# Editing a nanobody against a Defluviimonas metalloprotease

The surface this nanobody covered on its target, a metalloprotease from Defluviimonas sp., took in a histidine-bearing loop, several short helical stretches and the end of the chain. All structures and binding effects here were computed, so none should be taken as an experimental measurement.

Target sequence: MRCDAPLVTAEARTPELARATCGAVSEALEALGRCGLTMMQPLLVTVLAAPEHPVHGVCLGYYDSHSRCISVAEPARYPALLPAGDARRDLPPDRLFRGLVAHEVAHAVIAQLPGGTKVAPEHHEFIAAVFEMEVYGPESRAALLAADPVRAEGSRDMVNMGIYALAPRVFGNNAWALYQAEPDGCALVRGIVSGERALGFR

Starting nanobody: EVQLQASGGGLVQAGGSLRLSCAASRSISSFIFVGWYRQAPGKQRELVASIYDGDYIYYPDSVKGRFAISRDNAENTVYLQMNSLKPEDTAVYYCNTANYLHRNFWGQGTQVTVSS

The two are predicted to dock like this:
Amino acid sequence: MRCDAPLVTAEARTPELARATCGAVSEALEALGRCGLTMMQPLLVTVLAAPEHPVHGVCLGYYDSHSRCISVAEPARYPALLPAGDARRDLPPDRLFRGLVAHEVAHAVIAQLPGGTKVAPEHHEFIAAVFEMEVYGPESRAALLAADPVRAEGSRDMVNMGIYALAPRVFGNNAWALYQAEPDGCALVRGIVSGERALGFR
Amino acid sequence: EVQLQASGGGLVQAGGSLRLSCAASRSISSFIFVGWYRQAPGKQRELVASIYDGDYIYYPDSVKGRFAISRDNAENTVYLQMNSLKPEDTAVYYCNTANYLHRNFWGQGTQVTVSS
Repeated sequence: MRCDAPLVTAEARTPELARATCGAVSEALEALGRCGLTMMQPLLVTVLAAPEHPVHGVCLGYYDSHSRCISVAEPARYPALLPAGDARRDLPPDRLFRGLVAHEVAHAVIAQLPGGTKVAPEHHEFIAAVFEMEVYGPESRAALLAADPVRAEGSRDMVNMGIYALAPRVFGNNAWALYQAEPDGCALVRGIVSGERALGFR
Repeated sequence: EVQLQASGGGLVQAGGSLRLSCAASRSISSFIFVGWYRQAPGKQRELVASIYDGDYIYYPDSVKGRFAISRDNAENTVYLQMNSLKPEDTAVYYCNTANYLHRNFWGQGTQVTVSS
């Protein structure tokens, strides 16, 4: 299905889910665009019952920079795929779906930008988490922040792949807190992509 | 589903070396994250080496230049080479893997004791 957003194609098991995916991608692109992060190349988004990374196995979603394809799990699969204790399990499924799509769209857009191929994994995940949290909306964000408290200003030391791997909700909540504490969060994000800014190492 | 077993710890003099091994019951190439952590008595567990996405290696400043993580996919084993050991490196060392769903799998620890 071609989306109203130019250069975007969505594939899903049902036409309703494909339309919802187009809406989710549009919301994500609008959020990224407000920070000056603009999609430059075609994007295919495929919604699957069980997305499977070719090397790393079953996942909630991933972006493949070689094919410029996003794969995301169907909302019905989230209870089985999310770890026990992940507060995202309690979000409205449509909000969670839109947040997960925004997470992967952020990876795709960064990869298309100048300097994007040199962005470190922890910074890729930082930016993806910011836009995931943005798209969740204020009620869902408040619930997630309450479930896994972090410092109000965040901590630069927590932007690392060890925290991401061990405590993904703490990583995501910290990413949002750092972004919100920044006088110009969008300038921080753009600076990370260009290589002019860097966040904490640990 | 994944069983990890860390080994190779022991007593060593300051300035010495040890090589830790972490054997996995499944292929380690399929995990997005593999890491070595340590925990000293009364302290929080800390990451000391990791490999993300097959080739992104990280060390904290406290061990950088002294520790080296590697993996052998044919043997399903992750290694930690520890050189120039200091008494403050005394801890129980654990290996960990995580998949793309952030499910973490921990091995039993191996004790490293560095004497002055």

Numbering is sequential along each chain, with no antibody scheme. Each variant was compared with the reference, the best design up to that point. Edited residues belong to the binder.

## Arg103Leu

The binder bearing Arg103Leu was predicted to engage the target far less tightly than the reference. Arg103, in CDR3, had hydrogen-bonded to the backbone of target Ala80. Leucine's side chain cannot do that, and the variant had no reliable pose.

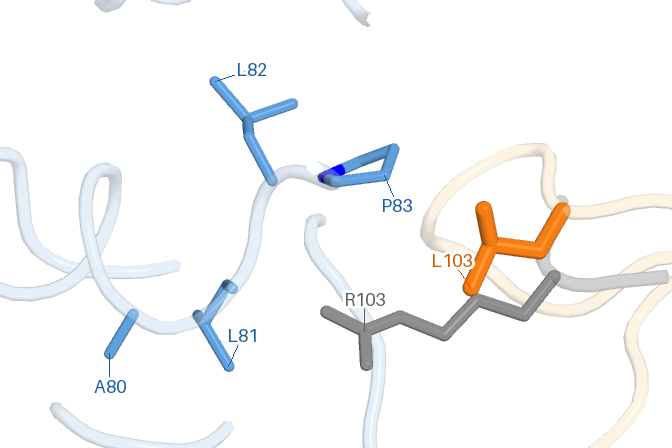
Arg103Leu near target Ala80 and Leu81, with the old side chain gray, the new one orange and target residues blue. Each close-up shows one of several predicted models, with close polar atoms joined by dashes; only those that persist from model to model count as bonds in the text.

## Tyr52His and Arg103Lys

As I read the prediction, Tyr52His with Arg103Lys was a large loss for binding. CDR2's Tyr52 had rested against target Pro121 and Met161. Histidine is smaller and more polar, while lysine keeps arginine's charge but changes its hydrogen-bonding geometry. Either could explain the uncertain placement that resulted.

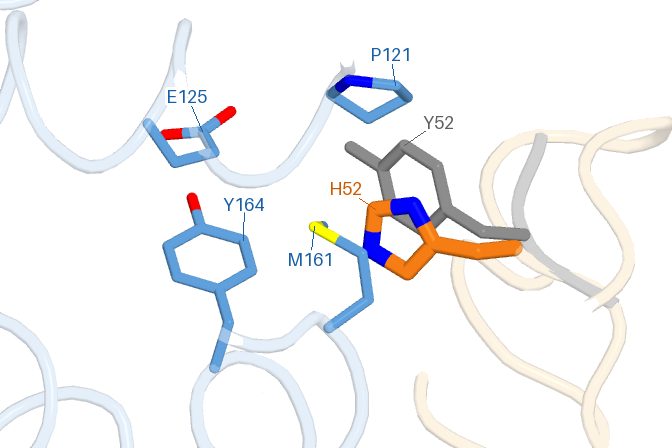
Tyr52His, laid onto the earlier pose, near target Pro121 and Met161.

## Ser30Pro and Phe31Gln

The computed verdict on Ser30Pro with Phe31Gln was sharply reduced binding. Both CDR1 residues had only grazed the target around His56, so their contacts hardly explain why no convincing complex emerged. Proline may have distorted the loop.

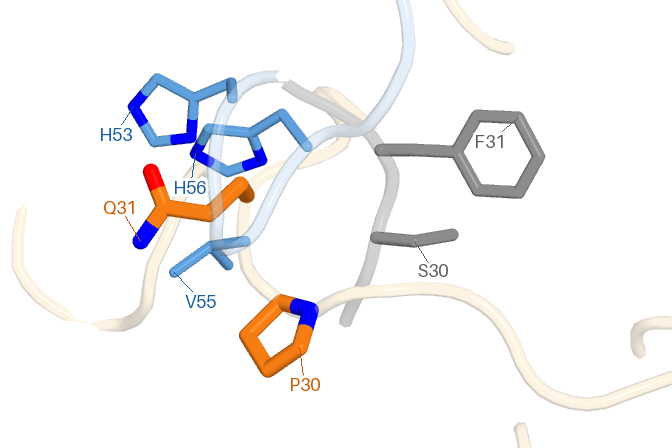
Ser30Pro and Phe31Gln, laid onto the earlier pose, near target Val55 and His56.

## Phe33Tyr and Tyr56Pro

Phe33Tyr with Tyr56Pro likely made a far looser binder, by the prediction. CDR1's Phe33 had covered target Met161, Gly162 and Ala165. CDR2's Tyr56 had lain against target Pro121 and Glu122, hydrogen-bonding to the latter. The variant lacked a dependable pose, and I suspect the proline, which removes both ring and hydroxyl.

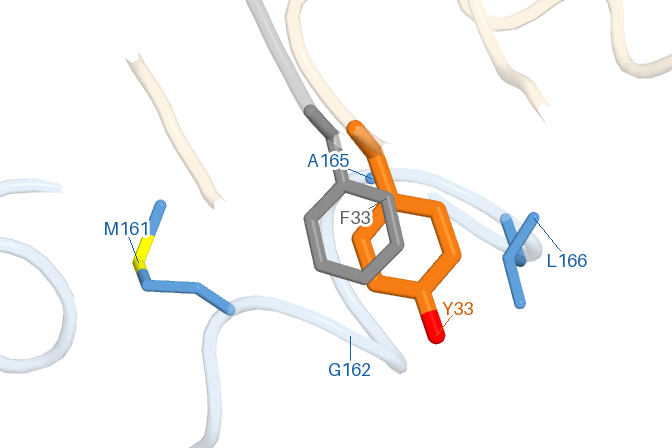
Phe33Tyr near target Met161, Gly162, Ala165 and Leu166.

## Phe31Ser and Tyr56Phe

Under Phe31Ser and Tyr56Phe, modelled binding was worse. Ser31 brushed target His56 just as phenylalanine had. Phe56 stayed on target Pro121 but lost the packing and hydrogen bond with Glu122, making the missing hydroxyl the likelier cause.

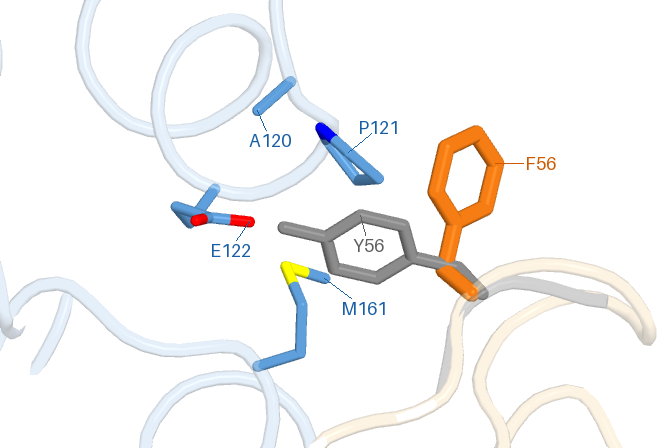
Tyr56Phe near target Pro121 and Glu122.

## Tyr100Val and Leu101Ala

For Tyr100Val with Leu101Ala, expected binding was much weaker than the reference's. In CDR3, Tyr100 had touched target His53, His56 and Cys59, and Leu101 had touched Val58, Cys59 and Leu81. Shrinking both probably left this patch underfilled, and the binder could not be placed with confidence.

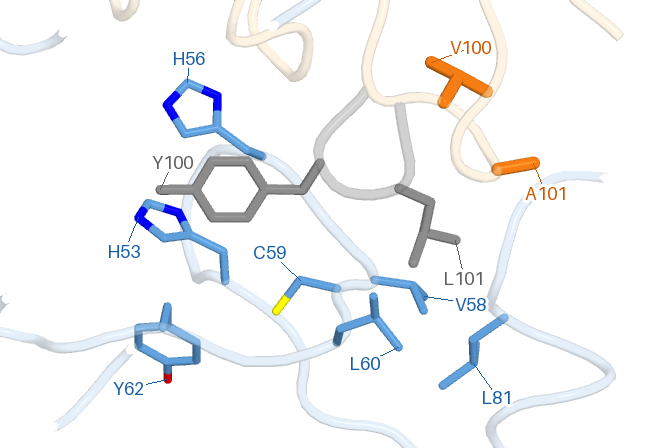
Tyr100Val and Leu101Ala, laid onto the earlier pose, near target His53, His56, Cys59 and Leu81.

## Tyr100Ile

The binder bearing Tyr100Ile was predicted to engage the target more tightly, and it became the reference. Isoleucine met the same target residues as tyrosine: His53, His56 and Cys59. The contacts thus don't explain the gain, though a compact aliphatic side chain may fit more comfortably.

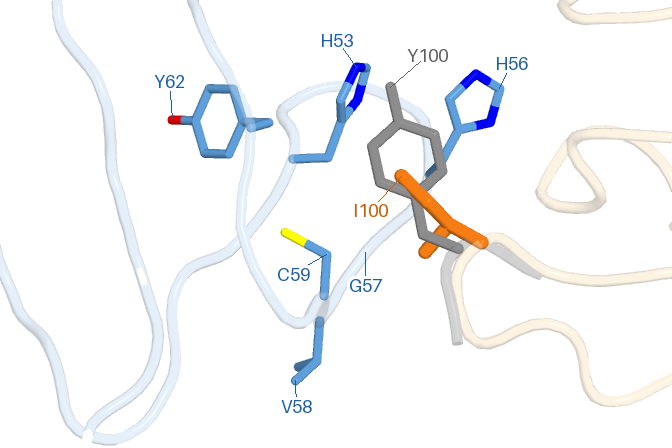
Tyr100Ile near target His53, His56 and Cys59.

## Ile32Met and His102Phe

The way I see it, Ile32Met with His102Phe was a predicted gain, and both were carried forward. CDR1's Ile32 had touched target His56, whereas Met32 lay against Tyr164 and Ala165. CDR3's Phe102 gave up histidine's hydrogen bond to the target Tyr164 backbone, kept its packing on Tyr164 and Pro168, and added Ala165.

Elsewhere, binder Asn104 gained a hydrogen bond to the target Ala165 backbone, and Arg103 lost its bond to Ala80. Fuller coverage of the helix may have helped, but neither edit can be credited alone.

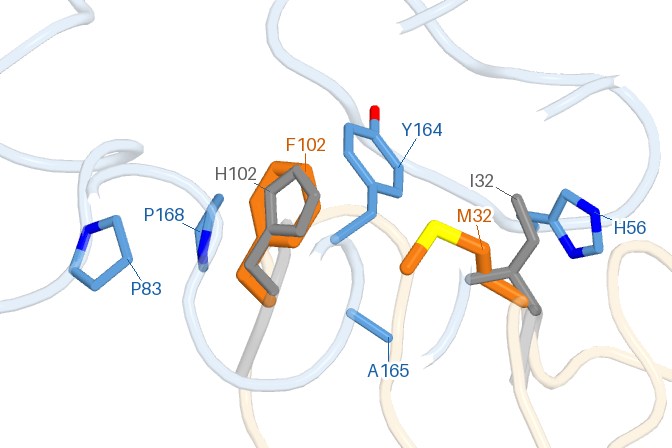
His102Phe and Ile32Met near target His56, Tyr164, Ala165 and Pro168.

## Phe33Tyr and Phe102His

The modelled verdict on Phe33Tyr with Phe102His was improved binding, making this the new reference. Tyr33 kept phenylalanine's contacts and also reached target Leu166. The restored His102 packed against target Tyr164 and Pro168 and hydrogen-bonded to the backbone of Tyr164 and Ala165, which phenylalanine cannot do. Binder Asn96 gained contact with Leu166, while Asn104 lost its Ala165 bond. Both edits added polarity while keeping a ring, which plausibly suited a nonpolar helix with accessible backbone.

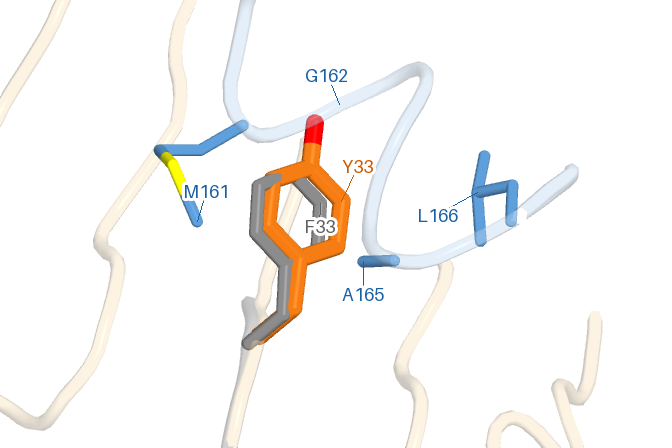
Phe33Tyr near target Met161, Gly162, Ala165 and Leu166.

## Tyr58Glu

Tyr58Glu likely made a much looser binder than the reference, as modelled. CDR2's Tyr58 had leaned on target Phe201, and no trustworthy pose remained without it. A carboxylate is a poor partner for that ring and might also be repelled by target Glu122.

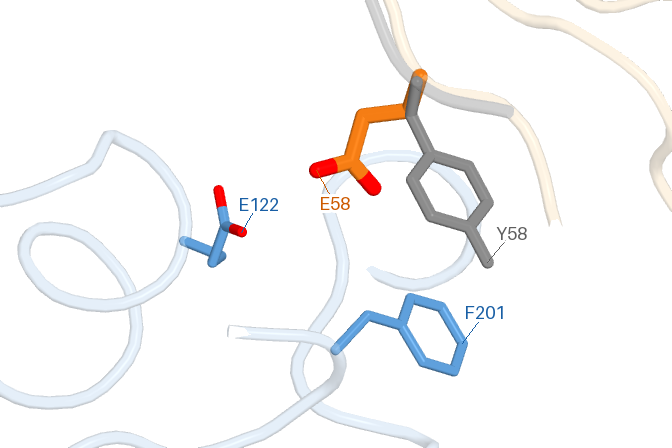
Tyr58Glu, laid onto the earlier pose, near target Glu122 and Phe201.

## Tyr33Phe and Tyr58Glu

Under Tyr33Phe and Tyr58Glu, predicted binding was far worse. Tyr33 had covered the target's Met161 helix and Tyr58 had met Phe201, but this variant's placement was uncertain. Glu58 had already done as much alone, so little could be learned about position 33.

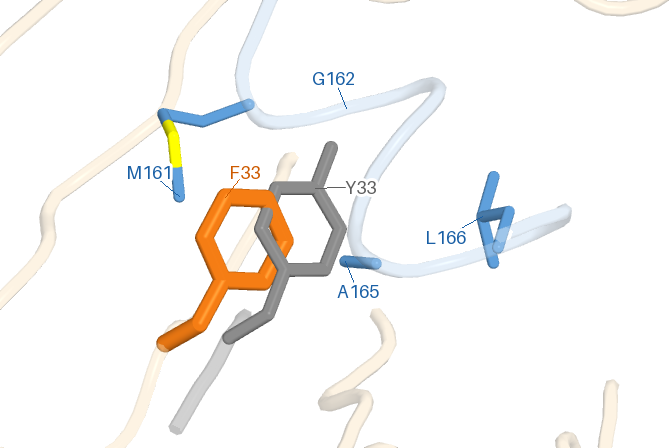
Tyr33Phe near target Met161, Gly162, Ala165 and Leu166.

## Tyr33Phe

For Tyr33Phe alone, expected binding was weaker than the reference's. Phenylalanine still touched target Met161, Gly162, Ala165 and Leu166, but binder Tyr56 lost a hydrogen bond to target Arg202. This isolated a benefit from the Tyr33 hydroxyl, perhaps through how the whole binder sat.

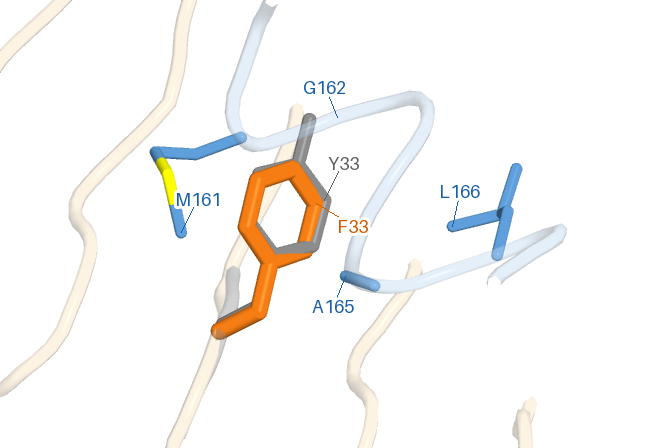
Tyr33Phe beside target Met161, Gly162, Ala165 and Leu166.

## Leu101Phe

The binder bearing Leu101Phe was predicted to hold the target far less tightly. Leu101 had nestled against target Cys59 and Leu81, and phenylalanine yielded no credible pose. Together with the earlier alanine double variant, this suggested a space that suits leucine's size and shape.

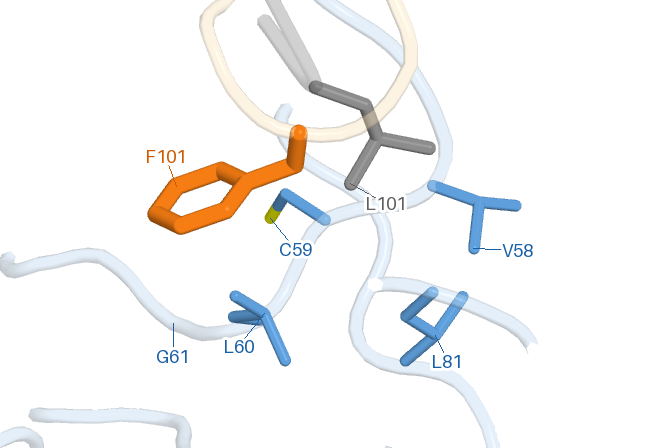
Leu101Phe near target Val58, Cys59 and Leu81.

## Tyr52Phe and Tyr58Glu

To my eye, Tyr52Phe with Tyr58Glu was a large predicted loss. Tyr52 had covered target Pro121 and Met161, and Tyr58 had covered Phe201. The pose was again unresolved, which Glu58 alone could explain, so the value of the Tyr52 hydroxyl stayed unknown.

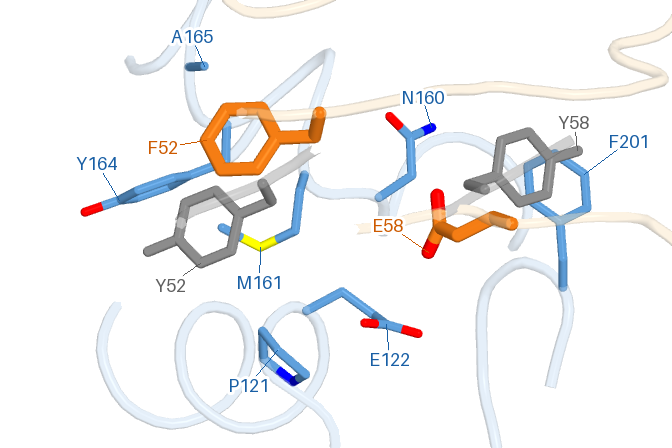
Tyr52Phe and Tyr58Glu near target Pro121, Met161 and Phe201.

## Tyr33Asn and Tyr56Pro

The computed verdict on Tyr33Asn with Tyr56Pro was greatly reduced binding. Asparagine removed the ring covering the target's Met161 helix. Proline replaced a tyrosine that had packed against target Pro121, Glu122 and Met161 and hydrogen-bonded to Glu122 and Arg202. Either loss could account for the lack of a settled complex.

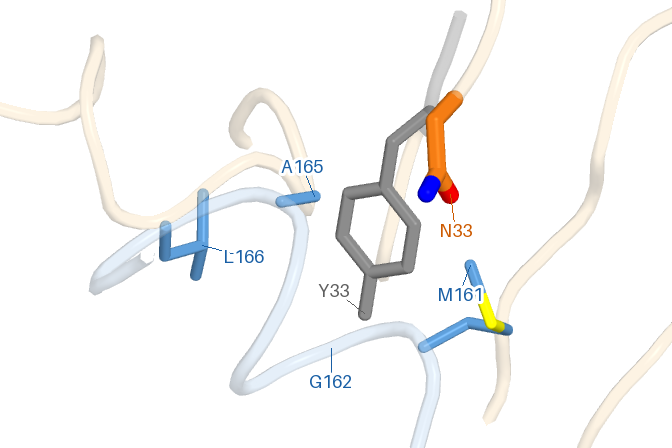
Tyr33Asn, laid onto the earlier pose, near target Met161, Ala165 and Leu166.

## Arg103Leu on the updated reference

Arg103Leu likely made a far looser binder here too, according to the prediction. This reference had regained the hydrogen bond from Arg103 to the target Ala80 backbone, and leucine again left the pose in doubt. Since the Ile32Met and His102Phe variant had improved without that bond, arginine's charge or length may also matter.

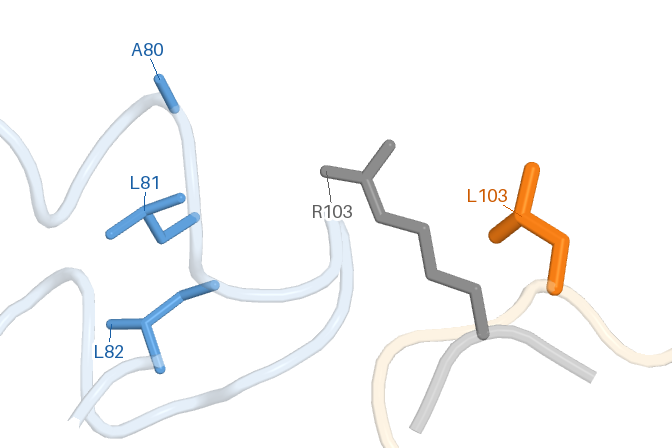
Arg103Leu, laid onto the earlier pose, near target Ala80, Leu81 and Leu82.

## Tyr56Val

Under Tyr56Val, modelled binding was far worse, with no well-defined pose. Valine can neither replace tyrosine's hydrogen bonds to target Glu122 and Arg202 nor readily span Pro121 and Met161. The milder loss in the earlier Phe56 variant suggested that ring and hydroxyl both contribute.

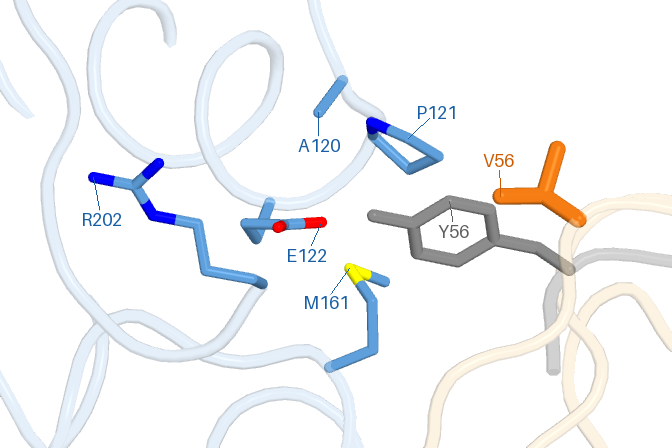
Tyr56Val near target Pro121, Glu122, Met161 and Arg202.

## The overall best design

The best design carried Ile32Met, Phe33Tyr and Tyr100Ile, with His102 restored. It was predicted to bind far better than the start, with a confidently modelled interface.

Final nanobody: EVQLQASGGGLVQAGGSLRLSCAASRSISSFMYVGWYRQAPGKQRELVASIYDGDYIYYPDSVKGRFAISRDNAENTVYLQMNSLKPEDTAVYYCNTANILHRNFWGQGTQVTVSS

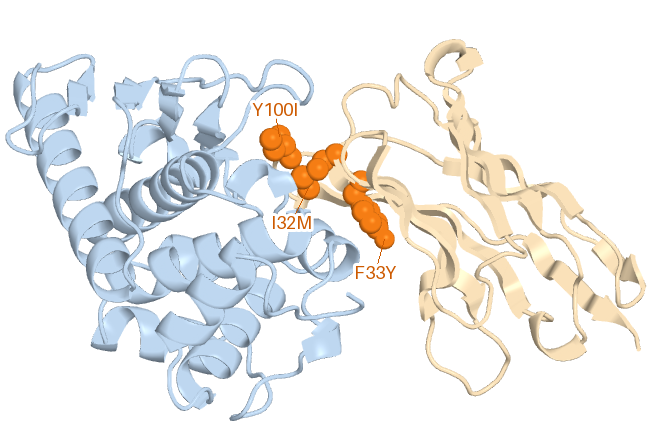
The final complex, with the target pale blue, the binder pale orange and side chains that differ from the start as orange spheres.

## What this target wants

The predictions favored broad coverage of the target helix from Met161 to Pro168, with binder Tyr33 on its face and His102 bonding to its backbone. Met32 joined them, though it was never tested alone. Binder Tyr37, Asn96, Asn104 and Trp106 gathered around target Leu166 but were never edited.

Near target Cys59, the predictions favored medium aliphatic side chains, Ile100 and Leu101, with Arg103 reaching the Ala80 backbone. In CDR2 they favored Tyr56 linking target Glu122 and Arg202, and the ring of Tyr58 against Phe201. Tyr52 on target Pro121 and Met161 seems worth keeping, though it was only changed in pairs.

They disfavored glutamate at binder position 58, phenylalanine at 101, leucine at 103, valine at 56 and removal of the Tyr33 hydroxyl. Proline at 30 or 56 appeared only in double variants, all predicted to bind far worse.